# Reshaping a minibinder against a DinB superfamily protein

The target was a DinB superfamily protein from Cytophagales, or possibly one domain of it: MQESQRIADQLKRSMEGEAWHGPALLELLADVSAPEAAAHPLPVAHSIWELCLHLNCWQVAVLQRLQGQAMEYAPDEDWPTPPAPTEAAWQQALEQLQYTYRQLQAAILQLPDEQLEQPCPGKNYSLYILLHGLIQHILYHGGQIALLRKALQV

The starting design was a 76-residue minibinder: KTPKELLEETKESFVRQAVAIAENMQEFIEGNPNASPEEIEAQAEVLRAQQRRLIRNFVLVVRLILKQAAEEEAAQ

Folding the sequences together gives this model.
Amino acid sequence: MQESQRIADQLKRSMEGEAWHGPALLELLADVSAPEAAAHPLPVAHSIWELCLHLNCWQVAVLQRLQGQAMEYAPDEDWPTPPAPTEAAWQQALEQLQYTYRQLQAAILQLPDEQLEQPCPGKNYSLYILLHGLIQHILYHGGQIALLRKALQV
Amino acid sequence: KTPKELLEETKESFVRQAVAIAENMQEFIEGNPNASPEEIEAQAEVLRAQQRRLIRNFVLVVRLILKQAAEEEAAQ
């Protein structure tokens, strides 16, 4: 099995399941309503909706870097402001996240393993580190979402 | 999936998301009949930012599909 296939499998487990630790990102998001996603049960922390948009920003950035584009966000550009919290808008945010994830999965599966050792465009680290960093970032914010879900269920 | 099928799916996803942005603005206006001009403009700016991201993402994905199709053709 190629290393790019192993990475794509780990991305799938972090996003869809079955993750080793428990619920994957999309499982955590599946039963969240728009009011819950927009809420700030921890006032100084990001909402679930803001975390979802932020995660998609980084999926887009990784996809662009896999295409050879150096890509940087301006300060706070990777933290979009959510729209008015309608259920349609929340479902659209979830659809966008899943759409970008599917494009990433396809791009990683087509990535030759020799390219994993190449520098990430504009960075001092490899595409290997970039892709594992994306997986780590998904799980890091998944943990925050899991905590926010618990706070909102009370 | 063929490149043609992937491009069609990408177009369909783009259209759904563009329609959802318009529906969100309409729902905001209907749900906030006393919104000030400043409140209307603030929401419109949020949705303009979403639209800019939507277009950027669409261009990115279309370019990816076409690049992969060209690489497969050259490898024949």
């Amino acid at each position: 099995m190629q290393e790019s296939q192993r990475i794509a499998d780990q991305l799938k487990r972090s996003m869809e399941g079955e993750a080793w630790h428990g619920p994957a990102l999309l499982e955590l998001l599946a039963d969240v309503s728009a009011p819950e996603a927009a809420a700030h049960p921890l006032p100084v922390a990001h909402s679930i909706w803001e975390l979802c948009l932020h995660l998609n920003c980084w999926q887009v950035a990784v996809l662009q870097r896999l295409q050879g584009q150096a890509m940087e966000y301006a300060p706070d550009e990777d933290w979009p402001t959510p729209p008015a919290p309608t259920e349609a808008a929340w479902q659209q945010a979830l659809e966008q996240l899943q759409y970008t994830y599917r494009q990433l999965q396809a791009a990683i599966l087509q990535l030759p393993d020799e390219q994993l050792e190449q520098p990430c465009p504009g960075k001092n680290y490899s595409l290997y580190i970039l892709l594992h960093g994306l997986i780590q970032h998904i799980l890091y914010h998944g943990g925050q979402i899991a905590l926010l879900r618990k706070a909102l269920q009370v | 999936k063929t490149p043609k099928e992937l491009l069609e799916e990408t177009k369909e996803s783009f259209v759904r998301q563009a329609v959802a942005i318009a529906e969100n603005m309409q729902e905001f206006i209907e749900g906030n009949p006393n919104a000030s001009p400043e409140e209307i403009e603030a929401q419109a700016e949020v949705l303009r930012a979403q639209q800019r991201r939507l277009i950027r993402n669409f261009v990115l994905v279309v370019r990816l599909i076409l690049k992969q199709a060209a690489e497969e053709e050259a490898a024949q």

The site combined helical surface with a proline-rich loop. The binder's first helix ran from the target's Tyr99 past Glu95 and Gln92 to Thr86. Its second helix lay against the target's loop at Pro80 to Ala84, then continued past Val60 and Gln67 to Gln110. All structures and changes in binding described here were predicted, not measured.

1. With Ile21Thr, the binder was predicted to bind far more strongly. Ile21, on the first helix, had made no lasting contact, whereas threonine's hydroxyl hydrogen-bonded to the target's Gln92. The binder's Asn24 and the backbone of its Gln17 also bonded to Gln92, although Asn24 gave up its bonds to the target's Ala84 and Thr86. A small polar side chain apparently helped organize a network around that glutamine. This became the best design so far.

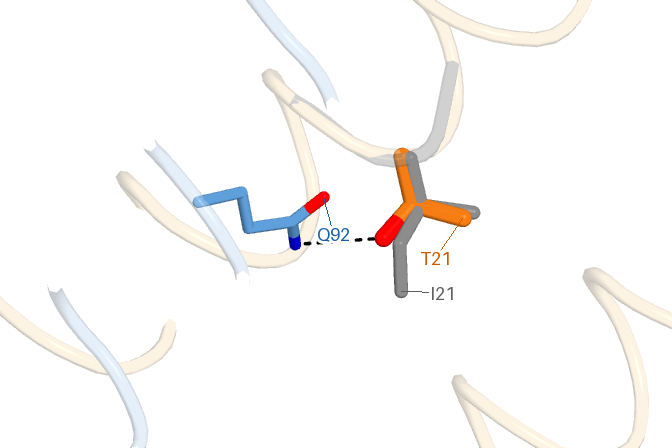
Ile21Thr beside the target's Gln92, with the old side chain gray, the new one orange and the target blue. Dashes in these pictures mark polar contacts in a single prediction; the discussion ignores those that don't recur across predictions.

2. Val46Ile seemed to make little difference to predicted binding. Both side chains, on the second helix, rested against the target's Thr81 and Pro83, suggesting that the loop had room for an extra carbon but little use for it. Valine stayed.

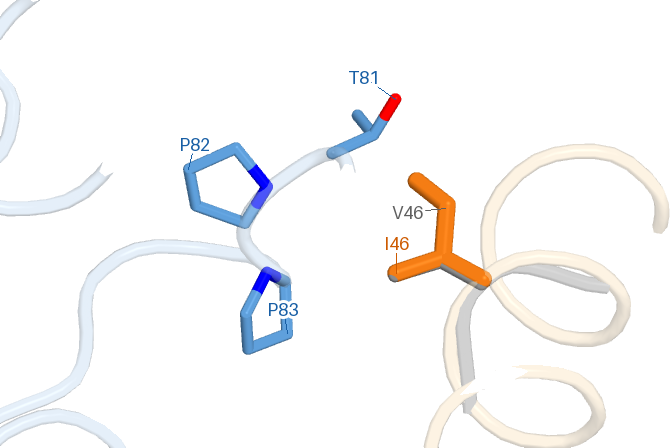
Val46Ile with the target's Thr81, Pro82 and Pro83.

3. There was reason to expect much weaker binding from Val61Ser. Valine, on the second helix, had nestled against the target's Tyr99 and Gln103, and the variant could not be placed reliably on the target. This version of the binder may have depended on that nonpolar contact, and valine was retained.

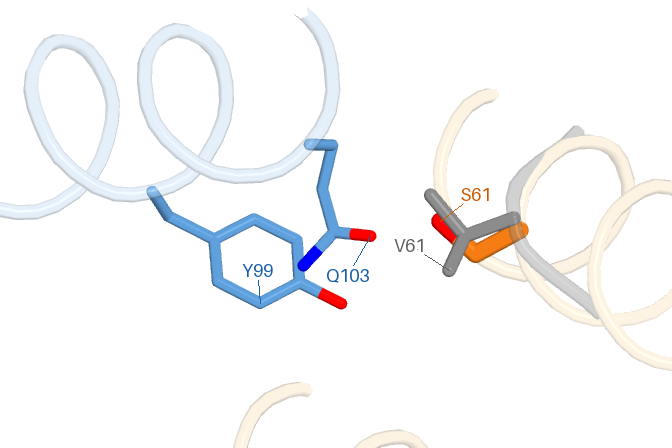
Val61Ser, overlaid on the earlier design's pose, with the target's Tyr99 and Gln103.

4. Arg16Met yielded a binder predicted to grip less firmly than the best design so far. The first-helix arginine had formed a salt bridge with the target's Glu95, which uncharged methionine only grazed. Losing the charge pair probably outweighed the contacts gained elsewhere, and the substitution was dropped.

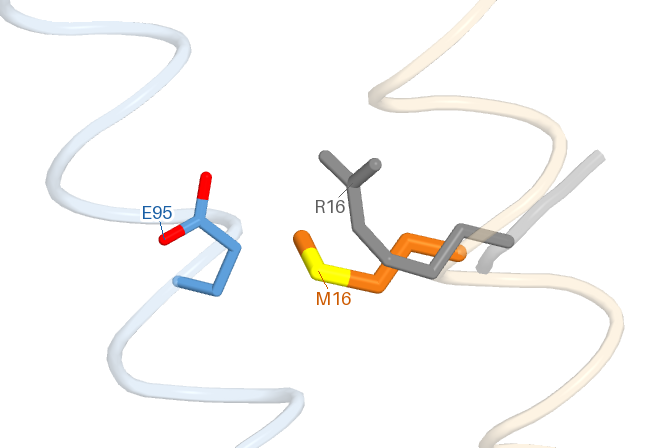
Arg16Met beside the target's Glu95.

5. Given Val46Gln, the binder was expected to bind far less strongly, and the variant was discarded. No trustworthy model of the complex emerged. Since valine and isoleucine both suited the target's Thr81 and Pro83, a polar amide was plausibly a poor match for that patch.

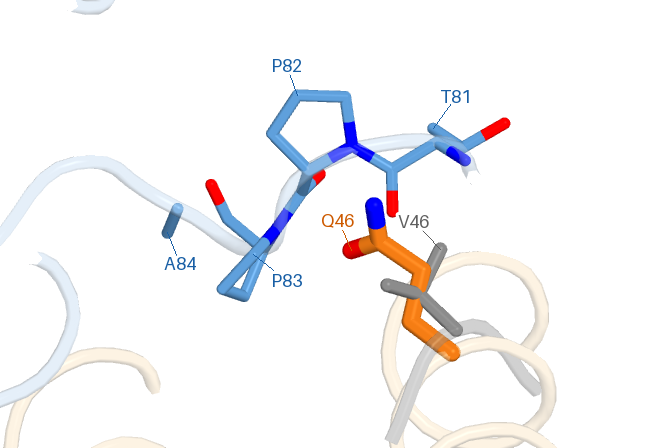
Val46Gln, overlaid on the earlier design's pose, with the target's Thr81 to Ala84.

6. Glu27His seemed to hurt predicted binding badly and was not kept. On the first helix, histidine leaned against the target's Thr86 just as glutamate had. The substitution removed a negative charge, but the contacts did not explain the loss.

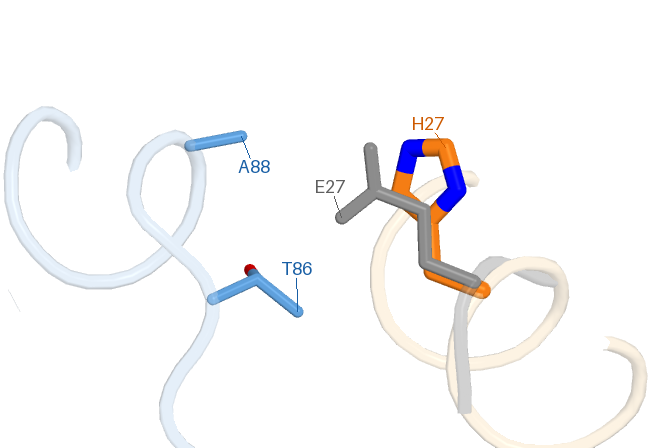
Glu27His with the target's Thr86 and Ala88.

7. Thr21Met gave reason to expect weaker binding. Methionine, lacking a hydroxyl, found no stable partner. The target's Gln92 lost its hydrogen bond to this position, along with those to the binder's Asn24, Gln50 and Gln17 backbone, while Asn24 returned to its original loop partners. Threonine, which stayed, thus appeared to support its neighbors' bonds as well as its own.

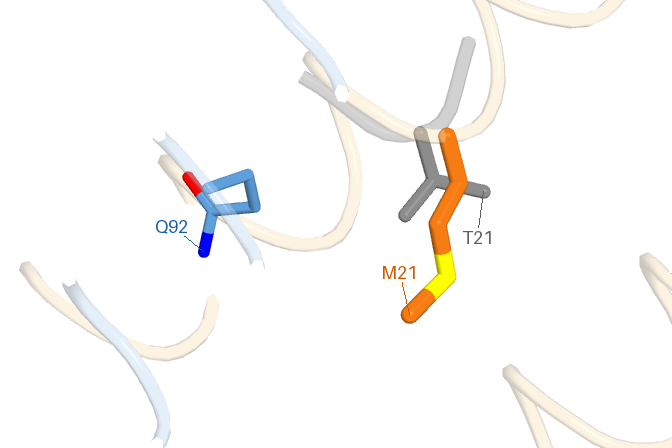
Thr21Met beside the target's Gln92.

8. Glu27Leu produced a binder with a far looser predicted grip, so glutamate remained. Where glutamate had met the target's Thr86, leucine's contacts were unknown because the complex could not be modelled with confidence. Together with the histidine result, this hinted that the carboxylate mattered, though no salt bridge was seen.

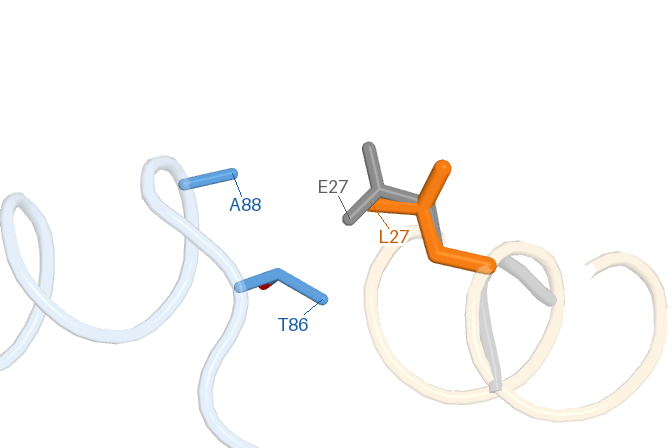
Glu27Leu, overlaid on the earlier design's pose, with the target's Thr86 and Ala88.

9. Carrying Gln68Ile, the binder was predicted to bind much less strongly. Gln68, late in the second helix, had only brushed the target's Gln110, yet the variant had no dependable placement. So light a contact did not account for so large an effect. Glutamine was kept.

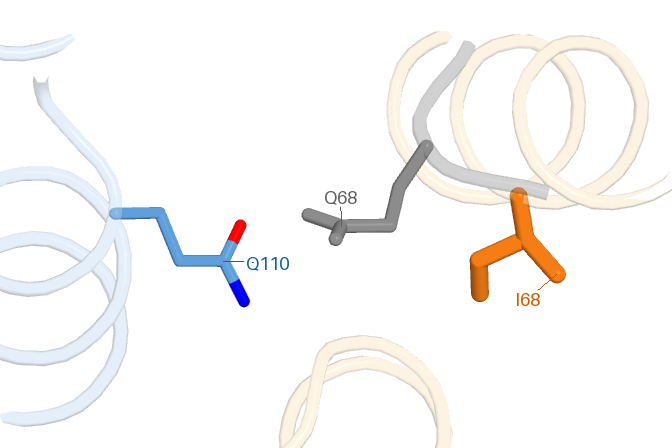
Gln68Ile, overlaid on the earlier design's pose, with the target's Gln110.

10. Thr21Gln appeared to harm predicted binding and was set aside. Glutamine merely skimmed the target's Gln92 and Gln96 without replacing threonine's hydrogen bond, and the binder's Gln50 also lost its bond to Gln92. Polarity alone was evidently not enough: the longer side chain probably put its polar group out of position.

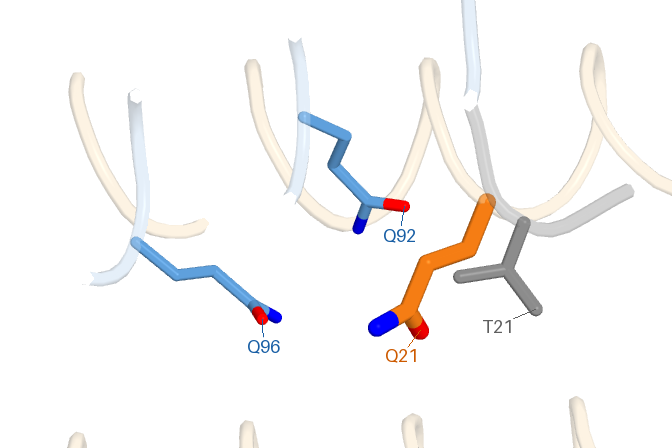
Thr21Gln with the target's Gln92 and Gln96.

11. For Arg53Ile, the expectation was far weaker binding. The second-helix arginine had lain against the target's Pro80, whereas isoleucine made only glancing contact with that residue, Asn56, Cys57 and Val60. The binder's Arg56 also lost its salt bridge to the target's Glu77, and its Gln50 lost the bond to Gln92. New packing elsewhere apparently could not compensate, and arginine stayed.

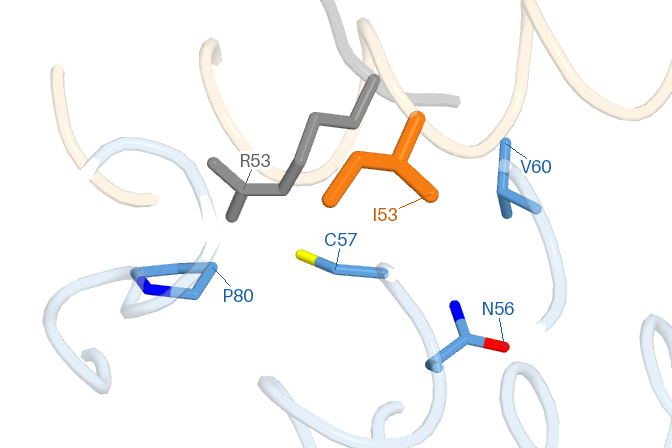
Arg53Ile with the target's Asn56, Cys57, Val60 and Pro80.

12. Arg53Met gave a binder modelled as holding on far less firmly, and it was rejected. Methionine settled against the target's Val60 instead of Pro80, and the same polar links from the binder's Arg56 and Gln50 disappeared. With both nonpolar replacements behaving alike, arginine's reach or charge seemed to sustain the surrounding contacts.

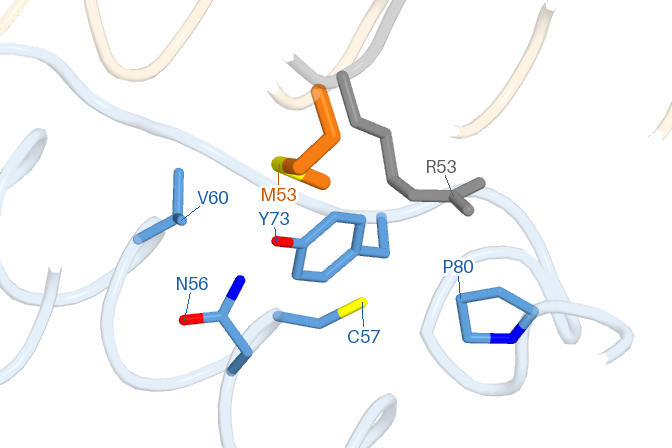
Arg53Met with the target's Asn56, Cys57, Val60, Tyr73 and Pro80.

13. Once Ser13His was introduced, the binder was predicted to bind far more strongly. Serine, on the first helix, had touched the target's Tyr99. Histidine kept that contact while pressing against the target's Gln96 and hydrogen-bonding to it. Its ring offered both a broad surface and polar nitrogens, a likely fit for these aromatic and amide neighbors. His13 joined Thr21 in the best design so far.

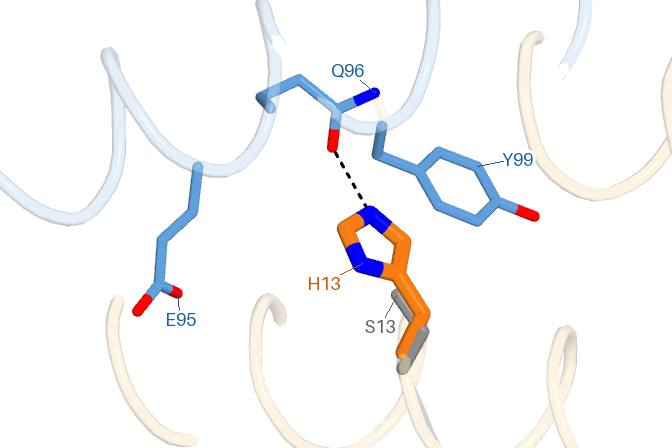
Ser13His with the target's Glu95, Gln96 and Tyr99.

14. Leu64Tyr seemed hardly to matter for predicted binding. On the second helix, tyrosine preserved leucine's contact with the target's Gln67, reached Ala107 and hydrogen-bonded to Gln110. The added contacts brought no clear benefit, perhaps because the new bond merely replaced bonds to water. Leucine remained.

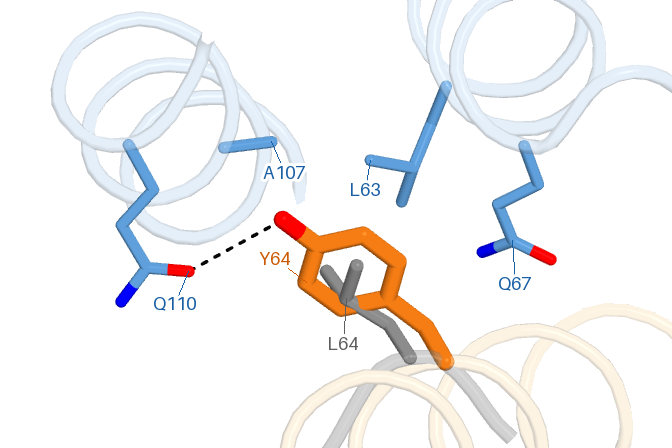
Leu64Tyr with the target's Leu63, Gln67, Ala107 and Gln110.

15. There were grounds to expect stronger binding from Asn57Ile. Asparagine, on the second helix, had sat against the target's Val60, and isoleucine touched both Val60 and Gln96. A branched hydrocarbon probably suited that valine better than an amide did. Nearby, the binder's Arg56 traded its salt bridge with the target's Glu77 for a hydrogen bond to Gln64, its Leu64 shifted from Gln67 to Ala107, and its Gln50 released Gln92. Ile57 was carried forward.

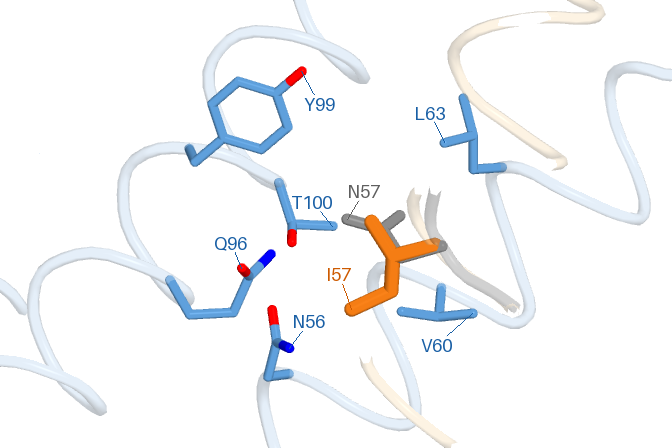
Asn57Ile with the target's Asn56, Val60, Leu63, Gln96, Tyr99 and Thr100.

16. Val61Ser, now made alongside His13 and Ile57, yielded a binder predicted to grip about as firmly as the best design so far. Serine maintained valine's contacts with the target's Tyr99 and Gln103 and added a hydrogen bond to Tyr99, while the binder's Arg56 lost its bond to the target's Gln64. The same substitution had been very costly earlier. His13 and Ile57 may have made the region more forgiving, though no variant separated their roles in this. Valine stayed.

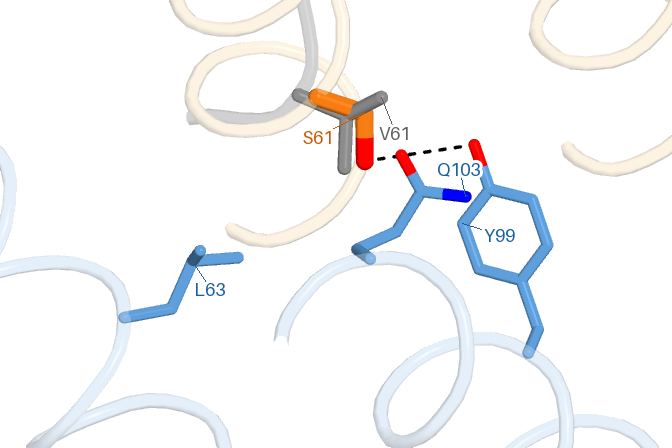
Val61Ser with the target's Leu63, Tyr99 and Gln103.

The best design overall combined Ser13His, Ile21Thr and Asn57Ile. It had a confidently modelled interface and was predicted to bind far more strongly than the starting design.

Its sequence was: KTPKELLEETKEHFVRQAVATAENMQEFIEGNPNASPEEIEAQAEVLRAQQRRLIRIFVLVVRLILKQAAEEEAAQ

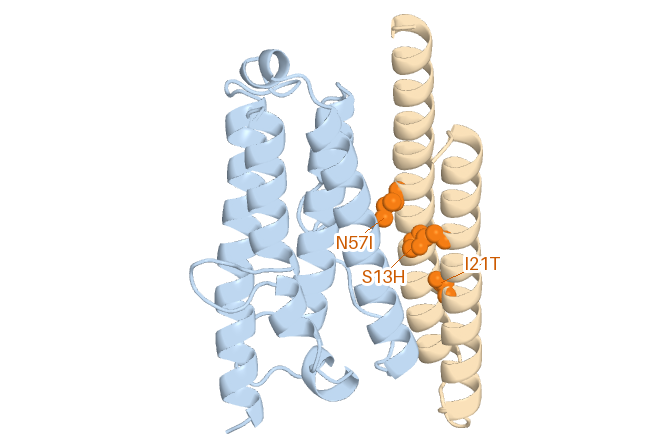
The final complex, with the target pale blue, the binder pale orange and the side chains that differ from the start as orange spheres.

On the binder's first helix, the predictions favored well-placed polar groups: a short threonine at 21, working with Gln17 and Asn24 around the target's Gln92; histidine at 13 against the target's Gln96 and Tyr99; and arginine at 16 opposite the target's Glu95. On the second helix, they favored branched nonpolar side chains, with valine or isoleucine at 46 against the target's loop and isoleucine at 57 against its Val60. Valine was the safer choice at binder position 61, where serine was tolerated only in the later design.

The predictions argued against long side chains at binder position 21, a polar amide at 46, and nonpolar replacements for the binder's Arg16 or Arg53. They also favored keeping the binder's Glu27 and Gln68, whose modest contacts gave little warning of how costly the tested replacements would be.